A nanobody against Pseudomonas prophage PssSM-02

The target was a protein from the Pseudomonas prophage PssSM-02, or possibly one domain of it. The site was a largely helical surface with both hydrophobic and charged side chains. All structures and binding effects described here were computed, and none was measured.

Target sequence: MGQRQTQILKHDLKAVAEDLKWASVDLVQIAERLRGTENESDAWAILRIVGVLINGEDRLSKYAAEVKSGRIARSKA

Starting nanobody: QVQLVESGGGMVQPGGSLRLSCAASGFTFRDYFMSWVRRAPGKGPEWVSVIADGVDITSYADSVEGRFTISRDNAKNTLYLQMNSLKPEDTALYYCARDAGLLYEFEFDYWGQGTQVTVSS

Modelled complex:
């Protein structure tokens, strides 16, 4: 029971991390279309947001690895 | 404590190349945009290049675009500037700068001591 809930937690963490990765990819493409235009400052603002998403992805991936190794587990509730 | 230590400067002839390095410590290097800034004799600071955190996106001042390449190695906490086709106008003290800016602003809050690049015949 707790082991199954722990595996669900691992998969949820990876799924959110992957969502952040794909949002980052799309935002980079938008920023690249804005670079070299009158909207250059918006491109760099978007790249700041991308950095936040990538840092979030990295943290969630590390938590998922800790779940896989057993350092993080879910209680039966 | 944040430390940034530049190296790799020197004297070189016009058309030559140099590679600058910046060793970072005391902070989570991969979480910050990083820039190179230079100061020529008798002049104020001039922004040279920036690299984003987490993506391979860079920008350059018009005066160096096509000749300089900024890069980073987050595993080694090191920032680089490859400088090719050097001109006398590139002569300056080159600084590594941490960018603590938000959204639309670039804000350099820590700098190294700089490394001197001298381009002359």

Residues were numbered sequentially along each chain, without an antibody scheme. In the starting model, the nanobody's CDR1 loop reached the target's Asn55 and Asp58, CDR2 lay against its Arg35, Trp44 and Leu47, and CDR3 met the stretch from its Ser41 to Ile49. Every mutation was made in the nanobody, on the running best.

Trial 1 changed Phe33 to Leu in CDR1, where the ring rested against the target's Trp44, Leu47 and Arg48. Predicted binding after this mutation was reduced. The variant could not be placed reliably on the target, but the shorter, branched leucine may have failed to span that patch.

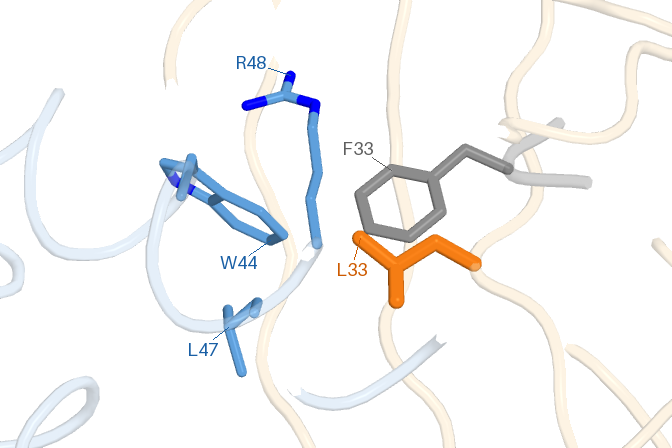
Phe33 to Leu beside the target's Trp44, Leu47 and Arg48, with the old side chain gray, the new one orange and target residues blue. Throughout, dashed lines are the polar contacts of just the one model drawn; a bond that most other predictions lack is treated as absent in the text.

Trial 2 combined Phe33 to Asp with Gly54 to Arg and Val55 to Tyr in CDR2. The glycine and valine only grazed the target's Ile54, with the valine also near its Val28, Leu47 and Val50. The modelled variant looked like a worse binder than the running best. No dependable pose emerged. A charge against hydrophobic surface or extra bulk in CDR2 could have been responsible.

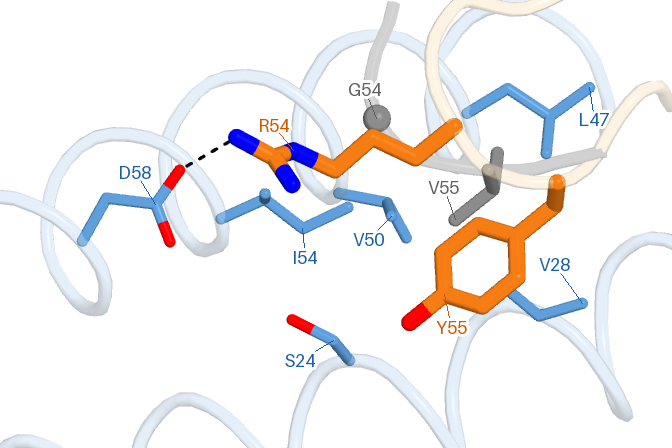
Val55 to Tyr and Gly54 to Arg, with the target's Val28, Leu47, Val50 and Ile54.

Trial 3 changed Asp53 to Gln in CDR2, where the aspartate lightly brushed the target's Gly51 and Asn55. Binding-wise, the variant was predicted to be impaired. Its placement was too uncertain to explain why, though simply removing the charge was evidently not enough to help.

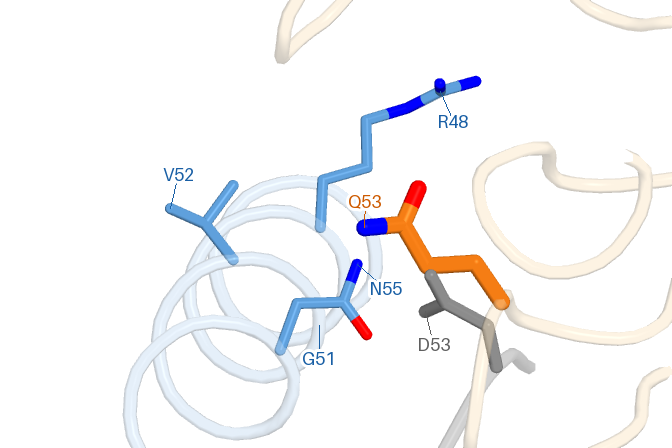
Asp53 to Gln near the target's Gly51, Val52 and Asn55.

Trial 4 made three mutations: Asp31 to Ser, Asp53 to Pro and Leu102 to Asn. Asp31 in CDR1 lay against the target's Asn55, Asp53 skimmed its Gly51 and Asn55, and Leu102 in CDR3 had no consistent partner. Predicted binding was greatly improved, and this became the running best.

Ser31 now touched the target's Ile54 and Asn55, Pro53 sat on its Gly51, and Asn102 made a backbone hydrogen bond with its Arg48. The nanobody's Thr28 gained a hydrogen bond to the target's Asp58. The nanobody's Arg30 gave up its salt bridge to that aspartate and left the like charge of the target's Lys62, meeting the target's Ile54 and Glu57 instead. A helical glycine leaves a shallow hollow that a proline ring might fill well, but the trial could not divide the credit.

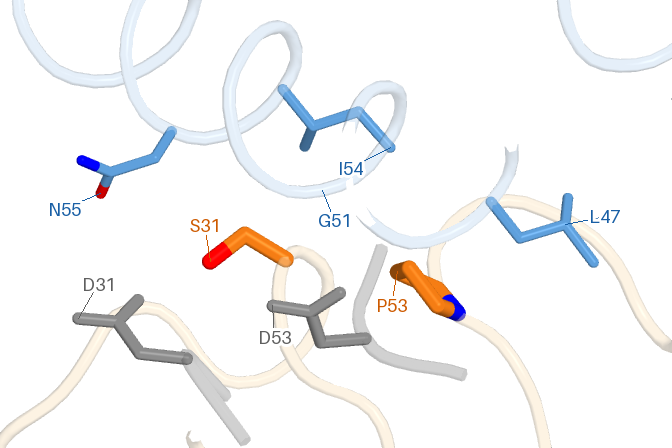
Asp53 to Pro and Asp31 to Ser, with the target's Leu47, Gly51, Ile54 and Asn55.

Trial 5 changed Phe33 to Trp, along with Asp99 to Gln and Gly101 to Trp in CDR3. The old residues all met the target's Arg48, through packing, a salt bridge and a backbone hydrogen bond, respectively. The variant looked like a far worse binder than the running best in the prediction. It found no convincing pose, perhaps because it crowded the arginine while removing its countercharge.

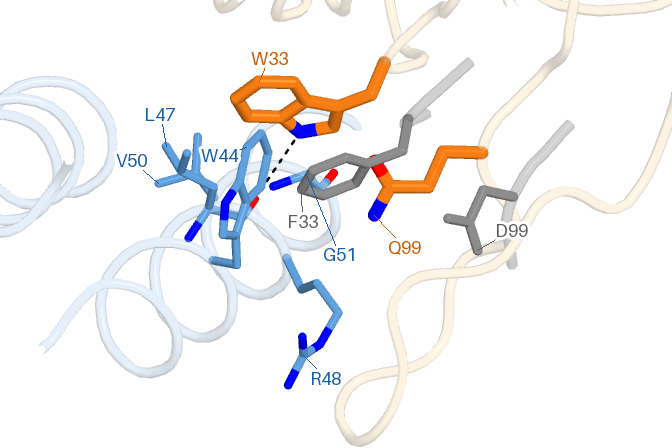
Phe33 to Trp and Asp99 to Gln, with the target's Trp44, Leu47 and Arg48.

Trial 6 changed Tyr104 to Ser in CDR3. The tyrosine lay over the target's Ser41 and Ala45 and hydrogen-bonded to its Asp42. Binding was computed to be impaired. Serine kept no lasting contact, and the nanobody's Leu103 came off the target's Ala45. A hydroxyl on so short a side chain probably could not reach the helix.

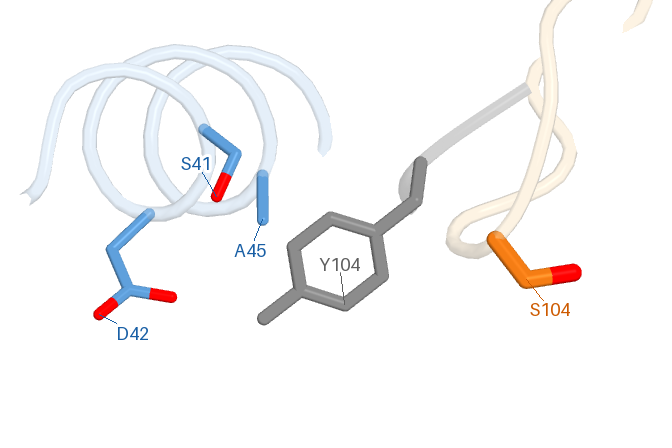
Tyr104 to Ser beside the target's Ser41, Asp42 and Ala45.

Trial 7 combined Arg30 to Asn, Thr58 to Ala and Leu103 to Ile, one in each loop. Arg30 touched the target's Ile54 and paired with its Glu57, Thr58 made a backbone hydrogen bond with its Arg35, and Leu103 covered its Ala45 and Ile49. Expected binding after these mutations was reduced. Asn30 kept the packing without the salt bridge, and Ala58 lost the hydrogen bond. Those losses may have outweighed a new backbone hydrogen bond between Ile103 and the target's Arg48.

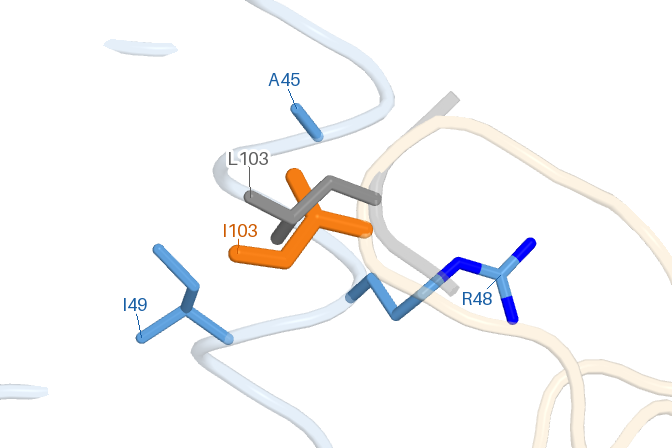
Leu103 to Ile with the target's Ala45, Arg48 and Ile49.

Trial 8 changed Arg30 to Tyr alone, again replacing the partner of the target's Ile54 and Glu57. The modelled variant looked like a weaker binder than the running best. Tyrosine stayed on the target's Ile54 and hydrogen-bonded to its Asp58, while the nanobody's Thr28 lost its own bond there. Exchanging hydrogen bonds apparently did not repay the loss of a positive charge beside acidic residues.

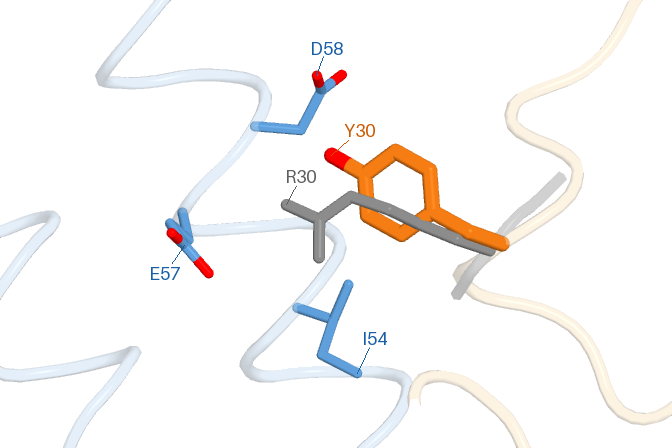
Arg30 to Tyr with the target's Ile54, Glu57 and Asp58.

Trial 9 changed Arg30 to His, Val55 to Ile and Gly101 to Ile. The arginine paired with the target's Glu57, the valine by now rested on its Val28, and the glycine had a backbone hydrogen bond with its Arg48. Binding-wise, the variant was predicted to be severely impaired. No trustworthy complex was obtained. As in trial 5, bulk in place of Gly101 may have distorted CDR3, although neither trial isolated it.

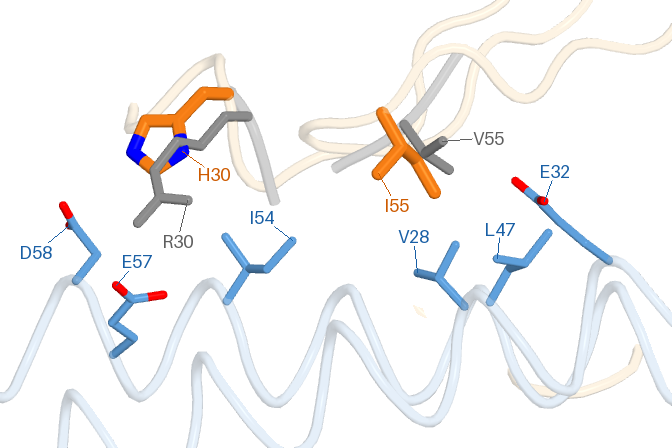
Arg30 to His and Val55 to Ile, with the target's Val28, Ile54, Glu57 and Asp58.

Trial 10 combined Pro53 to Gln, Thr58 to Ala and Tyr104 to Phe, at positions touching the target's Gly51, Arg35 and Asp42, respectively. Predicted binding was reduced. Gln53 hydrogen-bonded to the backbone of the target's Gly51, and Ala58 retained its backbone bond this time. However, Phe104 had no stable contact, and the nanobody's Arg30 lost its salt bridge. Together with trial 6, this suggested that Tyr104 needed both ring and hydroxyl, though the other mutations may have contributed.

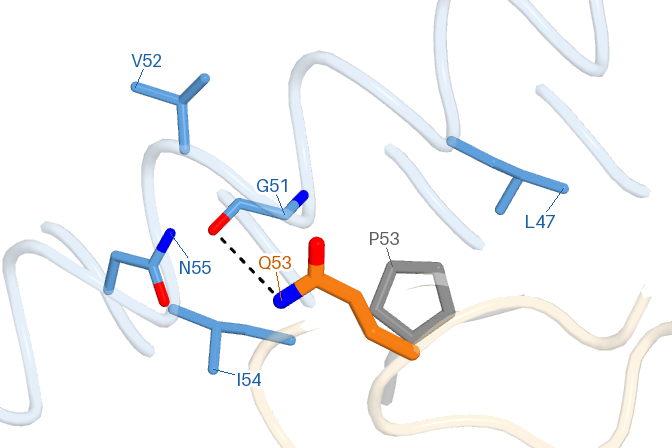
Pro53 to Gln with the target's Leu47, Gly51 and Asn55.

Trial 11 changed Arg30 to Trp, Ser31 to Thr and Ile57 to Val. The arginine and serine met the target around its Ile54, while Ile57 in CDR2 nestled among its Glu32, Arg35, Trp44 and Leu47. The variant looked like a much worse binder than the running best when modelled. Its position was unresolved, leaving the lost charge and the shortened hydrophobic side chain as possible causes.

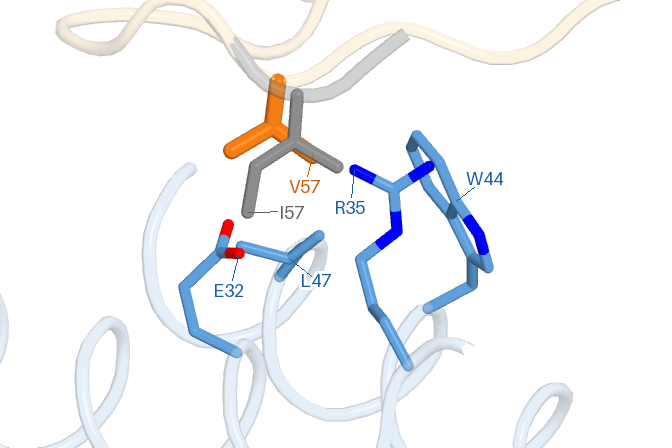
Ile57 to Val with the target's Glu32, Arg35, Trp44 and Leu47.

Trial 12 changed Phe33 to Met, replacing the ring against the target's Trp44, Leu47 and Arg48. Binding was computed to be improved, and the variant became the running best. Methionine kept the same partners. Elsewhere, the nanobody's Pro53 reached the target's Leu47, and the nanobody's Arg30 added a salt bridge to the target's Asp58. Backbone hydrogen bonding with the target's Arg48 shifted from the nanobody's Gly101 and Glu105 to its Leu103. A flexible, unbranched side chain may have let the loops settle in a way that neither phenylalanine nor leucine allowed.

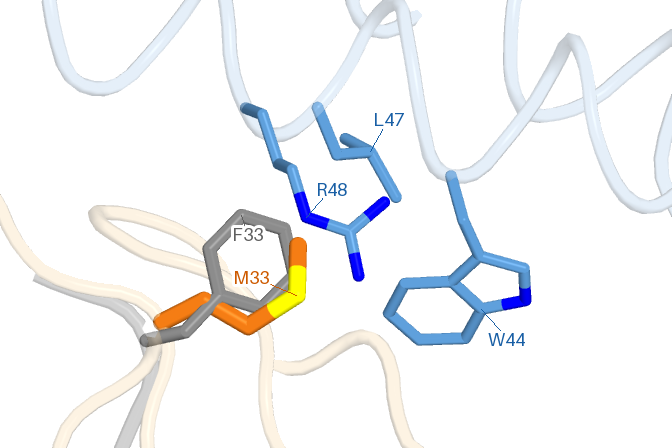
Phe33 to Met with the target's Trp44, Leu47 and Arg48.

Trial 13 combined Arg30 to Tyr, Val55 to Leu and Asp99 to Arg. Arg30 bridged the target's Glu57 and Asp58, Val55 touched its Val28, and Asp99 paired with its Arg48. Predicted binding after these mutations was sharply reduced. There was no reliable pose, but removing the salt bridges and setting a positive charge opposite the target's Arg48 were plausible causes.

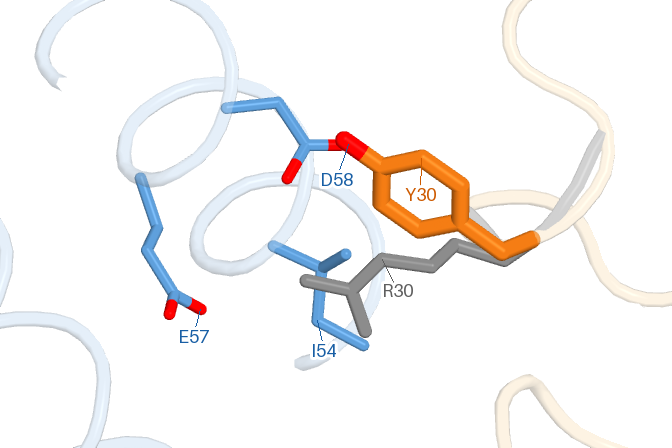
Arg30 to Tyr, with the variant laid onto the earlier design's pose, beside the target's Ile54, Glu57 and Asp58.

Trial 14 changed Ser59 to Ile in CDR2, where serine lay against the target's Trp44. The modelled variant looked like a far poorer binder than the running best. Isoleucine touched the same tryptophan, so the contacts did not explain the drop. There may have been too little room for a branched side chain.

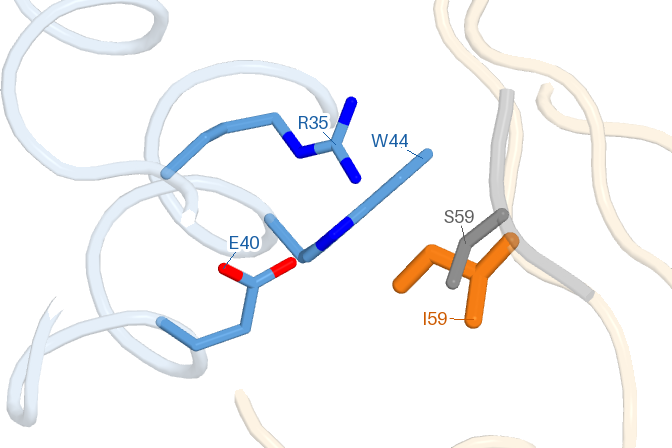
Ser59 to Ile with the target's Arg35, Glu40 and Trp44.

Trial 15 changed Ile57 to Pro, amid the target's Glu32, Arg35, Trp44 and Leu47. Binding-wise, the variant was predicted to be impaired. Proline no longer reached the tryptophan, and the nanobody's Val55 came away from the target's Val28. Its compact ring probably filled less space and altered the loop's shape.

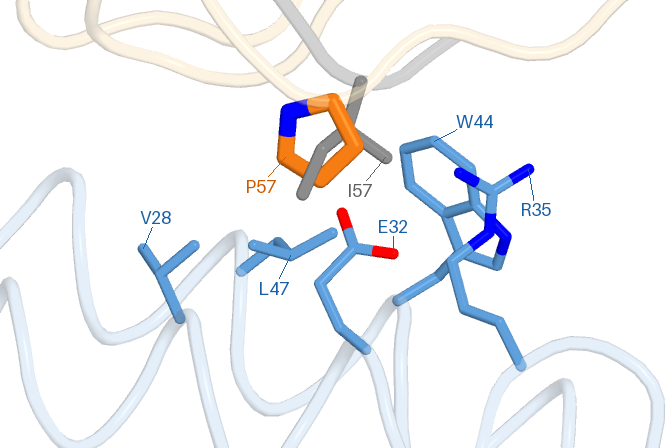
Ile57 to Pro with the target's Val28, Glu32, Arg35, Trp44 and Leu47.

Trial 16 repeated Ile57 to Pro and added Asp99 to Gly and Leu103 to Val, replacing the aspartate paired with the target's Arg48 and the leucine on its Ala45 and Ile49. Expected binding was greatly reduced. Pro57 missed the target's Arg35 and Trp44, Gly99 held no contact, and Val103 lost the target's Ile49. The drop exceeded that of proline alone, suggesting a further cost from the missing salt bridge, the shorter valine or both.

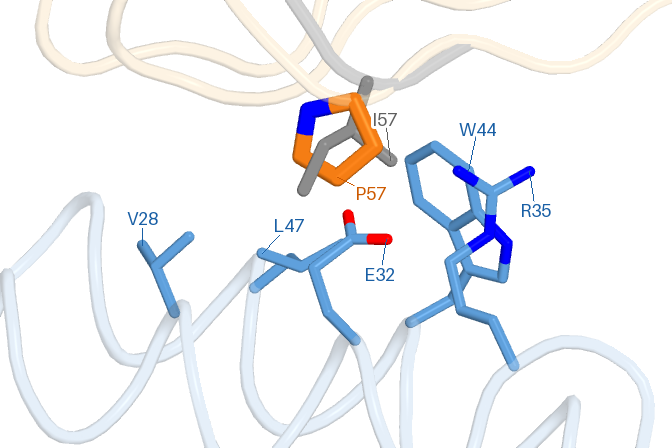
Ile57 to Pro among the target's Val28, Glu32, Arg35, Trp44 and Leu47.

Trial 17 changed Asn102 to Leu, restoring the starting residue where asparagine made a backbone hydrogen bond with the target's Arg48. The variant looked like a worse binder than the running best in the prediction. Leucine only brushed the arginine, although the nanobody's Gly101 and Glu105 regained their bonds to it. This reversal supported a share of the trial 4 gain for Asn102, perhaps through its effect on the shape of CDR3.

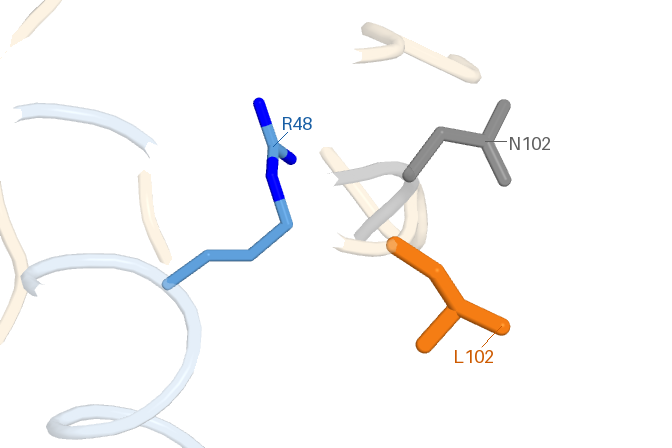
Asn102 to Leu beside the target's Arg48.

The best design overall came from trial 12 and carried Asp31 to Ser, Phe33 to Met, Asp53 to Pro and Leu102 to Asn. It was predicted to bind far better than the start, with moderate confidence in the modelled interface.

Final nanobody: QVQLVESGGGMVQPGGSLRLSCAASGFTFRSYMMSWVRRAPGKGPEWVSVIAPGVDITSYADSVEGRFTISRDNAKNTLYLQMNSLKPEDTALYYCARDAGNLYEFEFDYWGQGTQVTVSS

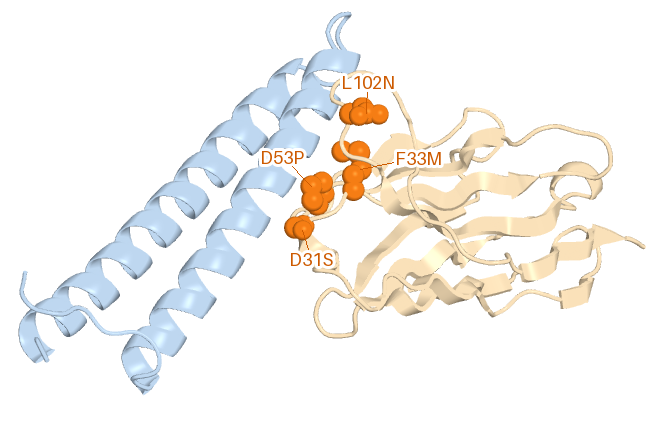
The final complex, with the target pale blue, the nanobody pale orange and side chains that differ from the start as orange spheres.

The predictions favored a binder that covered the target's Trp44 and Leu47 with a flexible Met33, a hydrophobic Ile57 and a small Ser59. They favored surrounding the target's Arg48 with the nanobody's acidic Asp99 and backbone hydrogen bonds from its Asn102 and Leu103. At the ends of the site, they preferred the nanobody's positive Arg30 facing the target's Glu57 and Asp58, and the nanobody's Tyr104 reaching the target's Asp42. Compact Ser31 and Pro53 in the nanobody appeared to suit the helix around the target's Gly51 and Ile54, though neither was tested alone.

The nanobody changes to avoid, by these predictions, were leucine at 33 or 102, proline at 57, isoleucine at 59, and loss of Arg30 or Tyr104. Replacing Asp99 or enlarging Gly101 always accompanied a large predicted loss, but that evidence came only from combined mutations.